Mutating a nanobody against a MarR-family regulator

The target was a DNA-binding transcriptional regulator of the MarR family from Paenibacillus, or possibly one domain of it. The site of interest consisted of two loops and the strands beside them.

Target sequence: MQGDRGEGHPLGRLILELRRLERNPRHYGGIGPLTPTEIHTIDAIGREEGILMSELAARLGITKGAASQMIGRLEAKALVRRTPHPGDSRSVIVSLEEQGKVAHKAHEELHRSFYNHLRSELGAEGIRTFEEGVEKFIAFLRK

Our binder was a nanobody, with this starting sequence: QVQLVESGGGLVQPGRSLRLSCAASGYSLSRAFVAWYRQAPGKQRELVASISRDNKAYYADSVKGRFTISRDNGKNTVYLQMNSLKPEDTAVYYCNVITRNYWGQGTQVTVSS

Predicted complex (target, then binder):
Amino acid sequence: MQGDRGEGHPLGRLILELRRLERNPRHYGGIGPLTPTEIHTIDAIGREEGILMSELAARLGITKGAASQMIGRLEAKALVRRTPHPGDSRSVIVSLEEQGKVAHKAHEELHRSFYNHLRSELGAEGIRTFEEGVEKFIAFLRK
Amino acid sequence: QVQLVESGGGLVQPGRSLRLSCAASGYSLSRAFVAWYRQAPGKQRELVASISRDNKAYYADSVKGRFTISRDNGKNTVYLQMNSLKPEDTAVYYCNVITRNYWGQGTQVTVSS
């Protein structure tokens, strides 16, 4: 295994861990396995209302075709469904099935648990500094 | 338990206006995809108007320019404003939450001299 934390850069290790999760996807509320991309797609759809496929694609920063393919995979897992828009035959509404809602809720709870743990270790000011650092990193990556 | 209740129907003369309301309990309409359908005796139910979660609206050709669908999140209610009513608008009007297939009981609109 890797040595102590002083030997690796935290951002490099984060990137490697994210790649590991893509190869070894997790279960959320007993639902899965789901990759990070799949569970964040479920997040973007939301538990209570549907979303137009075009709006989902925009939220995810991908083409409508790529969104449709991803939804097809989640549909095969019985986590989402498509409903034709009654007034516009070119529009599709995407919504979560019941198991998709279970996964969504479990993912929310995991994030809440993570932040509660982080707050107990770093305090409120530490959380702000962490989030600011993440935002600066995101901005750097976009250059 | 989810319930949709339509109201505002009645008997009116041609050229007059009515506003239909669809109030929900047990479910939030604030970002729901909601449609109004109507059914005249002996005819199939037909789409009248729908409103998407971002408040974009769609209308059947037969009502475009005369009817307006809108949403009031404070009252958890979707409206159908029906202007310049014609005898062919006579029907039972139904409210529907599209993605959940929830339906109300309907409200009668009769346009007659």

Numbering runs sequentially along each chain, not by an antibody scheme. One target loop spanned Glu48 to Leu52, the other included His85 to Gly87, and the strands carried Arg81, Thr83, Ile93 and Ser95. Nothing here was made or assayed, so every structure and binding effect is a prediction.

Each variant was compared with the parent sequence, meaning the best design up to then. Mutated residues always belong to the nanobody, and the residues they touch to the target.

1. We begin with S30H, F33L, I98W and T99W. Ser30 had no steady contact, Phe33 rested on the target's Ile51, Leu52 and Ile93, Ile98 on Pro86, and Thr99 on Ile93. Given these mutations, the model expected greatly diminished binding. It found no convincing pose, perhaps because two tryptophans crowded CDR3.

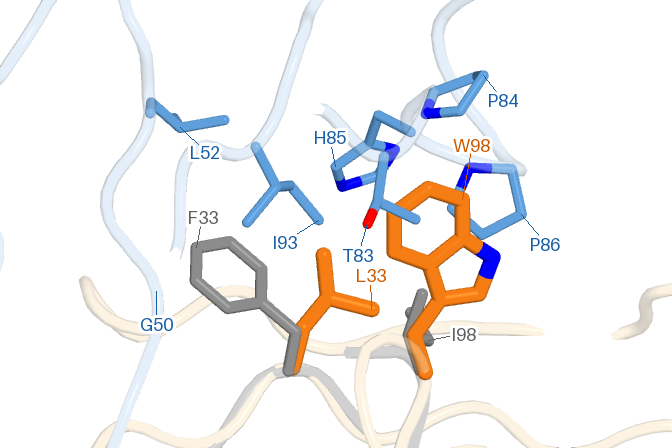
F33L and I98W laid onto the parent's pose near target Leu52, Pro86 and Ile93, with old side chains gray, new ones orange and target residues blue. Dashes in these pictures mark polar contacts in a single prediction; the description keeps to bonds found in a majority of the models.

2. Next came A32H, F33Y, R53L and R100W. Ala32 grazed Glu49, Phe33 lay on its hydrophobic patch, and Arg53 hydrogen-bonded to the Gly50 backbone. Arg100 sat near the target's Lys101. The set left predicted binding about where it was. Yet the nanobody docked differently, with Tyr33 on Ile31, Leu79 and Gln99, and Leu53 on Lys77 and Ala78. The tie therefore said little about the original site, and the parent stayed.

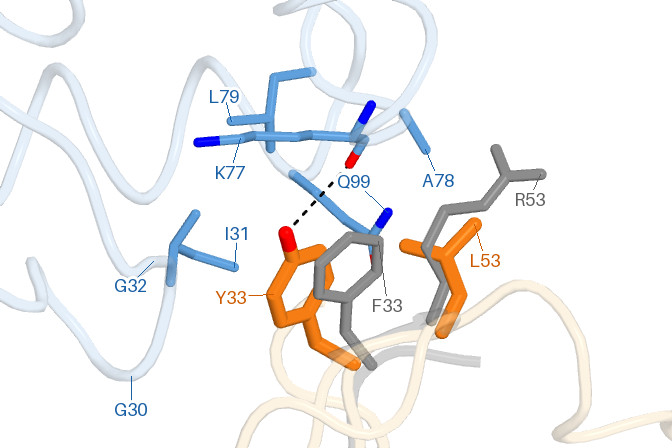
F33Y and R53L near target Ile31, Lys77, Ala78, Leu79 and Gln99, with the parent laid onto the new pose.

3. I98V and T99V changed CDR3, where Ile98 touched Pro86, and Thr99 touched Ile93 and made a backbone hydrogen bond to Arg81. Relative to the parent sequence, the pair strengthened the predicted association and was carried forward. Val98 kept Pro86, while Val99 kept the backbone bond but not the Ile93 contact. The contacts did not explain the gain, though valine may have spared position 99 the cost of burying a hydroxyl.

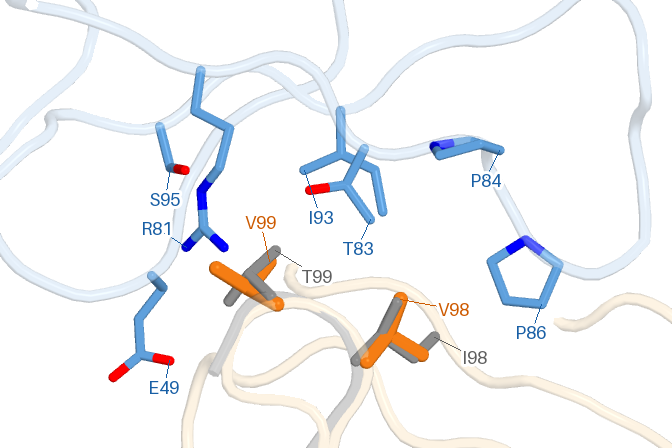
T99V and I98V near target Arg81, Pro86 and Ile93.

4. S50V replaced a CDR2 serine that lay against Pro86 and hydrogen-bonded to its backbone. Against the parent sequence, it was a predicted win, and it was kept. Val50 touched both His85 and Pro86, and the binder's Val99 now reached Ile93. Nonpolar contact with those two rings was apparently worth more than the hydrogen bond.

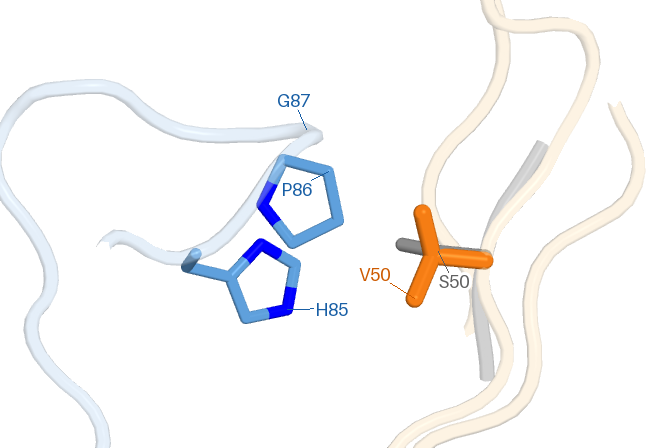
S50V beside target His85, Pro86 and Gly87.

5. This variant combined R31Y, V50F, Y58H and V98M. Arg31 brushed Glu48 and Glu49, while Val50, Tyr58 and Val98 lined the target loop from His85 to Asp88. With these mutations, expected binding fell sharply. No reliable pose emerged, and the larger residues at 50 and 98 may have crowded Pro86.

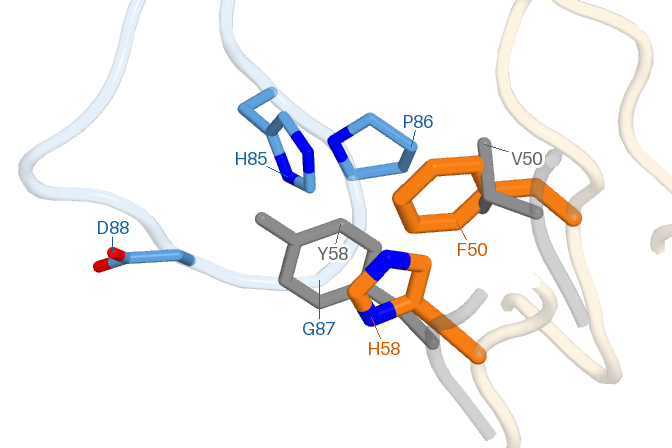
V50F and Y58H near target His85, Pro86, Gly87 and Asp88.

6. Then came Y27F, S28T, R53N and Y58H. Tyr27 hydrogen-bonded to Glu49, Ser28 had no steady partner, and Tyr58 covered His85, Gly87 and Asp88. Arg53 bonded to the Gly50 backbone and touched Ile51, close to the target's Arg59. The combination improved predicted binding and became the parent. Phe27 lay on Glu49 and His58 on Gly87, while Thr28 stayed free. Asn53 kept the backbone bond without the positive charge, plausibly easing repulsion. Elsewhere, the binder's Arg31 settled against Glu48 and its Arg100 formed a salt bridge with Glu49. No one mutation could be credited.

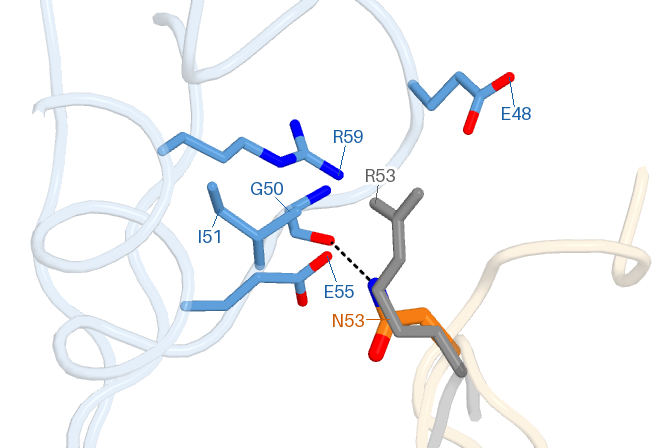
R53N near target Gly50, Ile51 and Arg59.

7. A32V and F33A altered CDR1, where Ala32 touched Glu49, and Phe33 spanned Ile51, Leu52, His85 and Ile93. Relative to the parent sequence, they greatly weakened the computed association. The model could not place the nanobody with confidence. Removing the ring probably emptied the middle of the interface, although Val32 may have contributed.

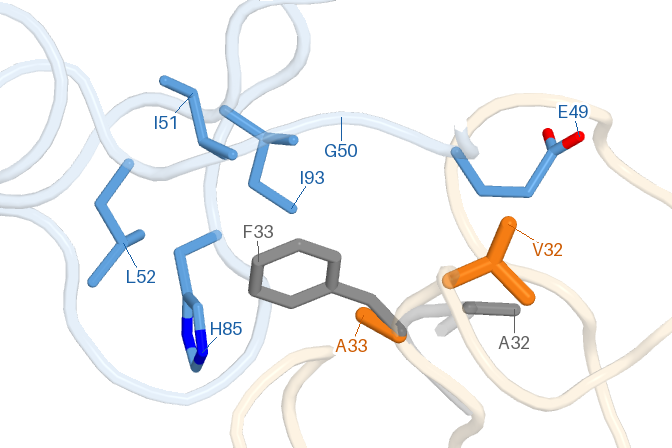
F33A and A32V laid onto the parent's pose near target Glu49, Ile51, Leu52, His85 and Ile93.

8. F27I, F33M, V98E and V99I came together. Phe27 had rested on Glu49, Phe33 on the central patch, Val98 on Pro86 and Val99 on Ile93. Against the parent, this was a heavy predicted loss. No credible complex formed. Losing two rings and putting a charge against proline were both plausible causes.

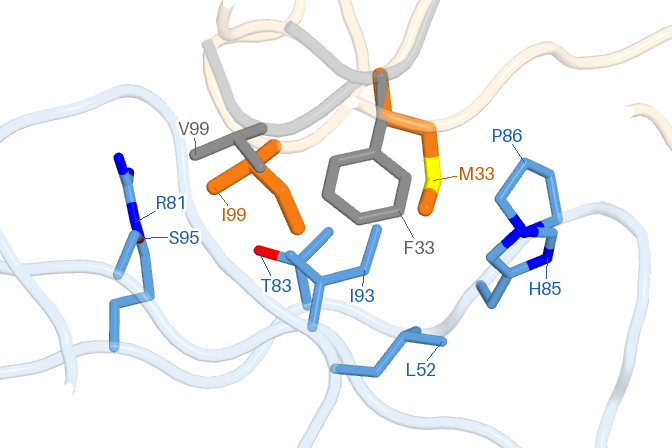
V99I and F33M laid onto the parent's pose near target Leu52, His85 and Ile93.

9. N55D changed a CDR2 residue with no steady target contact. Given this mutation, the model expected essentially unaltered binding, and the parent stayed. Asp55 found no partner either, so its charge presumably lay too far out to matter.

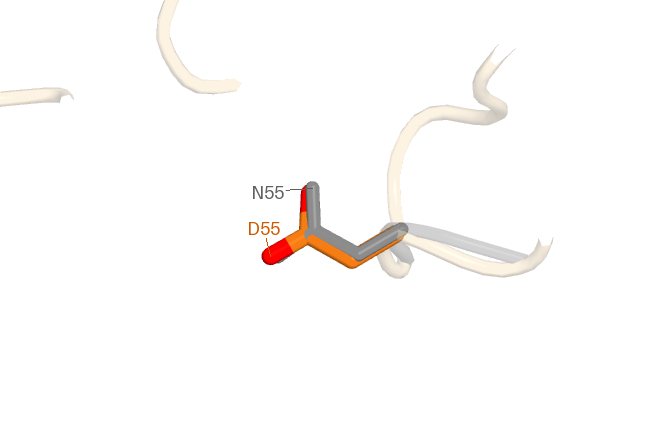
N55D, with no target residue close enough to be drawn.

10. V99F replaced the valine resting on Ile93. This single mutation severely impaired predicted binding. Phe99 reached Glu49, Gly50, Thr83 and Ser95 and made a backbone bond to Arg81, but it left Ile93. The binder's Arg31 and Ala32 also lost their packing on Glu48 and Glu49. The ring seemed to gain its contacts by displacing CDR1.

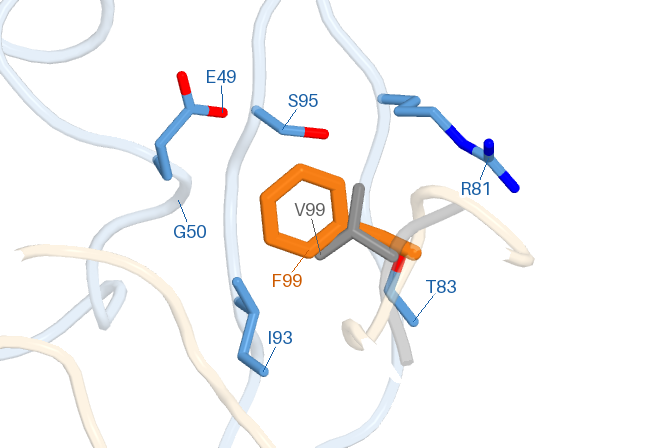
V99F among target Glu49, Gly50, Arg81, Thr83, Ile93 and Ser95.

11. We turn to F27P, V50R, S52V and V98L. Phe27 touched Glu49, Val50 and Val98 flanked Pro86, and Ser52 skimmed His85. Relative to the parent, the modelled association was much weaker. The pose was unresolved. Proline may have distorted CDR1, or arginine may have fitted poorly against the target's rings.

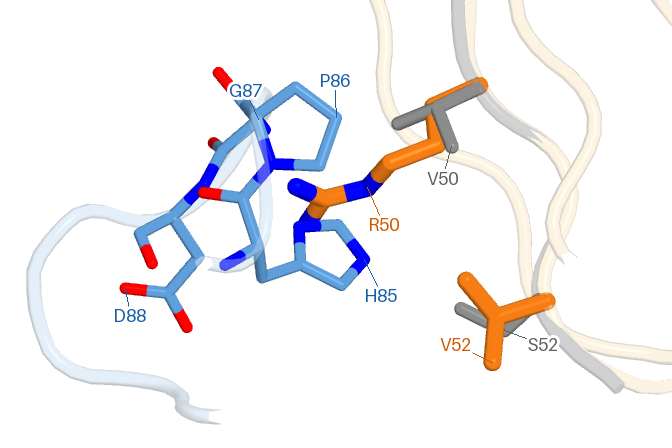
V50R and S52V laid onto the parent's pose near target His85 and Pro86.

12. R31H and A32Y changed the residues facing the acidic loop, where Arg31 had a salt bridge with Glu48 and Ala32 touched Glu49. Against the parent sequence, the pair likely lost on predicted binding. Both new residues lay on Glu49, and His31 made a backbone hydrogen bond to it. But the salt bridge was gone, as were the contacts of Phe27 with Glu49, Val50 with His85 and Val99 with Ile93. Those losses probably outweighed the gains.

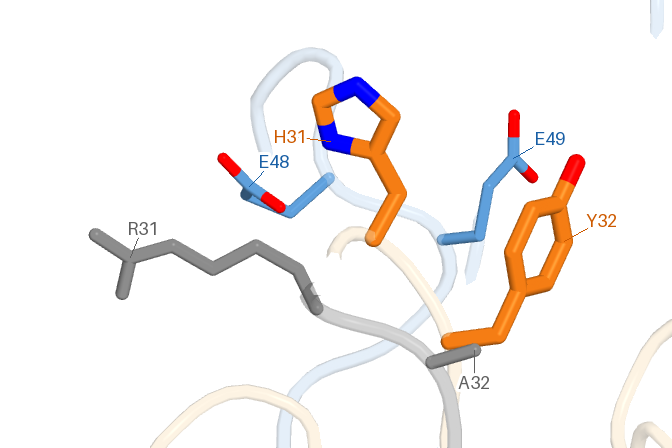
R31H and A32Y beside target Glu48 and Glu49.

13. This variant carried V50S, H58K, V99D and R100N. The old residues touched, in order, His85 and Pro86, Gly87, Ile93, and Glu49. With these mutations, expected binding was far poorer. No dependable pose remained, perhaps because two nonpolar contacts and a salt bridge were given up at once.

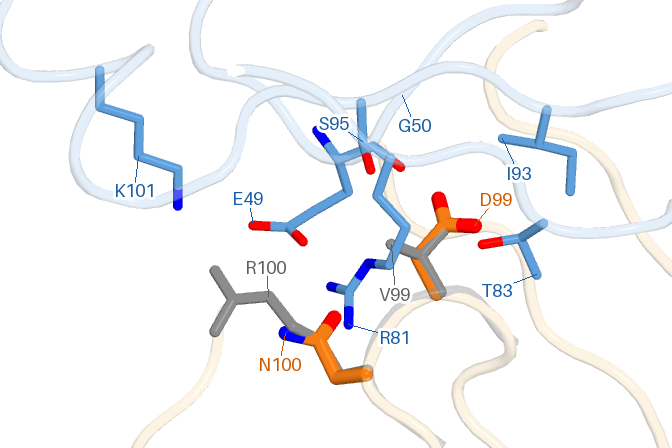
V99D and R100N laid onto the parent's pose near target Glu49, Ile93 and Lys101.

14. Next were A32V, S52T, H58Y and R100L. Ala32 and Arg100 engaged Glu49, Ser52 just reached His85, and His58 lay on Gly87. Together the mutations badly impaired computed binding. The pose shifted, and although Tyr58 met His85, the other three new residues made little or no contact. The binder's Phe27, Phe33 and Val99 each lost a partner. Removing the Arg100 salt bridge may have let the nanobody slip.

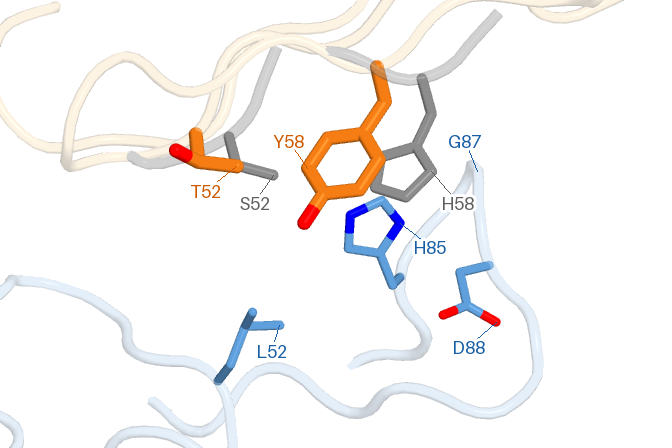
H58Y and S52T near target Leu52, His85, Gly87 and Asp88.

15. H58Y alone replaced the histidine on Gly87. Relative to the parent sequence, it did not appreciably alter the predicted association, so His58 stayed. Tyr58 touched His85 and Asp88 instead. Either ring seemed acceptable, suggesting that other mutations drove the outcomes of variants 6 and 14.

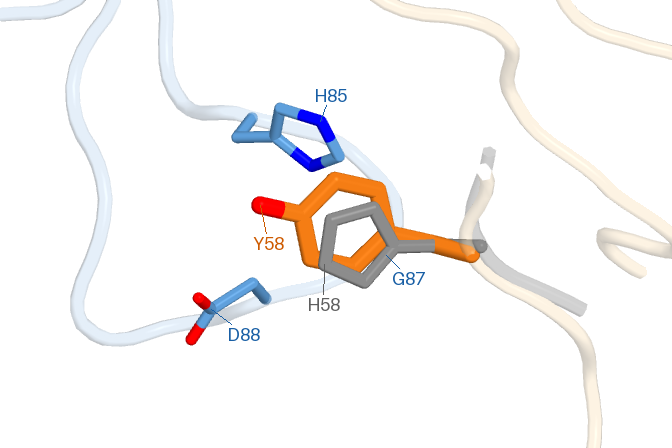
H58Y beside target His85, Gly87 and Asp88.

16. V50Y and V99N replaced the valine on His85 and Pro86 and the one on Ile93. Against the parent, the model had them losing by a wide margin. Tyr50 added a hydrogen bond to His85, and Asn99 bonded to Glu49, Arg81 and Ser95. However, Ile93 lost that partner, the binder's Arg31, Ala32 and Phe33 each shed a contact, and its Arg100 approached the like-charged Arg81. The new bonds apparently could not repay the disrupted packing.

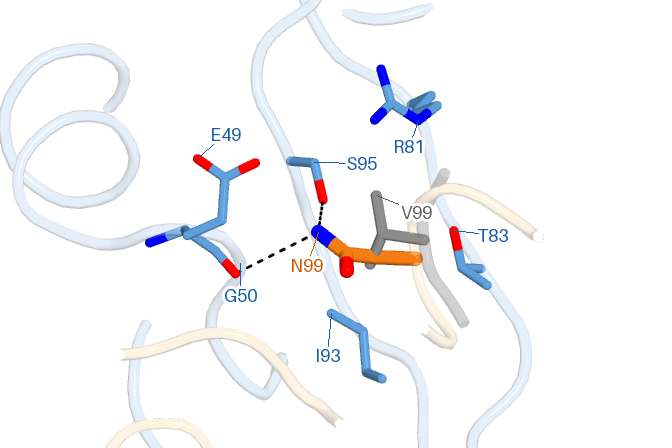
V99N among target Glu49, Arg81, Ile93 and Ser95.

17. A32H, S52H, N53S and V99Y came together. Ala32 touched Glu49, Ser52 grazed His85, Asn53 bonded to the Gly50 backbone, and Val99 lay on Ile93. Given these mutations, the model expected much diminished binding. It settled on no clear pose. Tyr99 may have been too bulky, as Phe99 seemed to be, but it was not isolated.

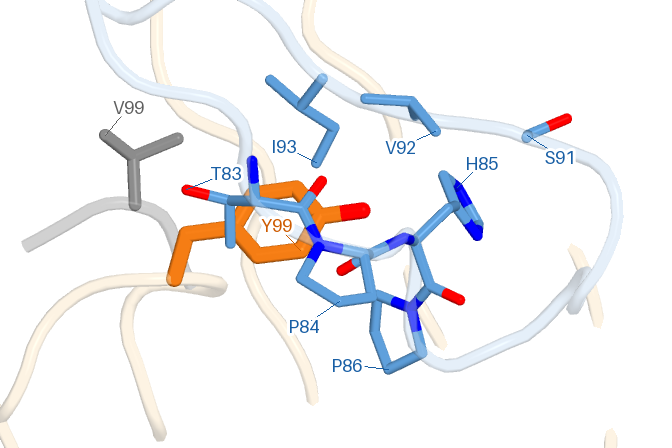
V99Y laid onto the parent's pose near target Thr83, His85, Pro86 and Ile93.

The best design overall was variant 6, carrying Y27F, S28T, S50V, R53N, Y58H, I98V and T99V. It was predicted to bind far better than the start, with moderate confidence in its interface.

Final sequence: QVQLVESGGGLVQPGRSLRLSCAASGFTLSRAFVAWYRQAPGKQRELVAVISNDNKAHYADSVKGRFTISRDNGKNTVYLQMNSLKPEDTAVYYCNVVVRNYWGQGTQVTVSS

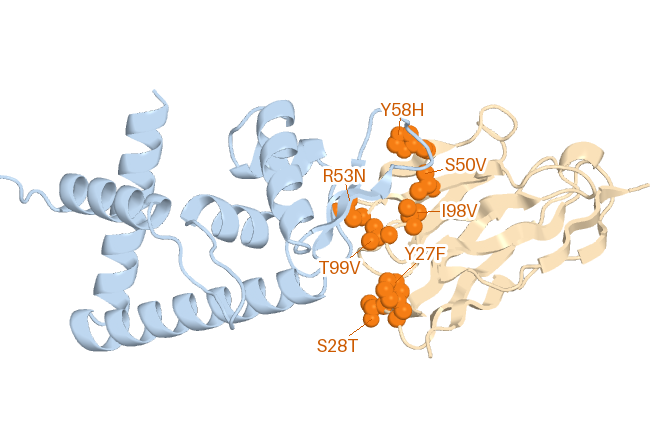
The final complex, with the target pale blue, the binder pale orange and side chains that differ from the start as orange spheres.

So what did this target want? The predictions favored a nonpolar center, with the binder's Phe33 across Ile51, Leu52, His85 and Ile93. Around it they favored compact valines, at 50 and 98 against Pro86 alongside framework Leu47, and at 99 against Ile93. At the edge, they favored arginines at 31 and 100 pairing with the target's Glu48 and Glu49, supported by Phe27 and a small Ala32. A neutral Asn53 suited the Gly50 backbone, position 58 accepted histidine or tyrosine, and position 55 mattered little.

The predictions argued against an aromatic ring at 99. Less firmly, since those mutations came in groups, they argued against bulk at 32, 50 or 98, charges at the valine positions, and removing Phe33 or either salt bridge. Extra contacts were not favored when they cost the existing fit.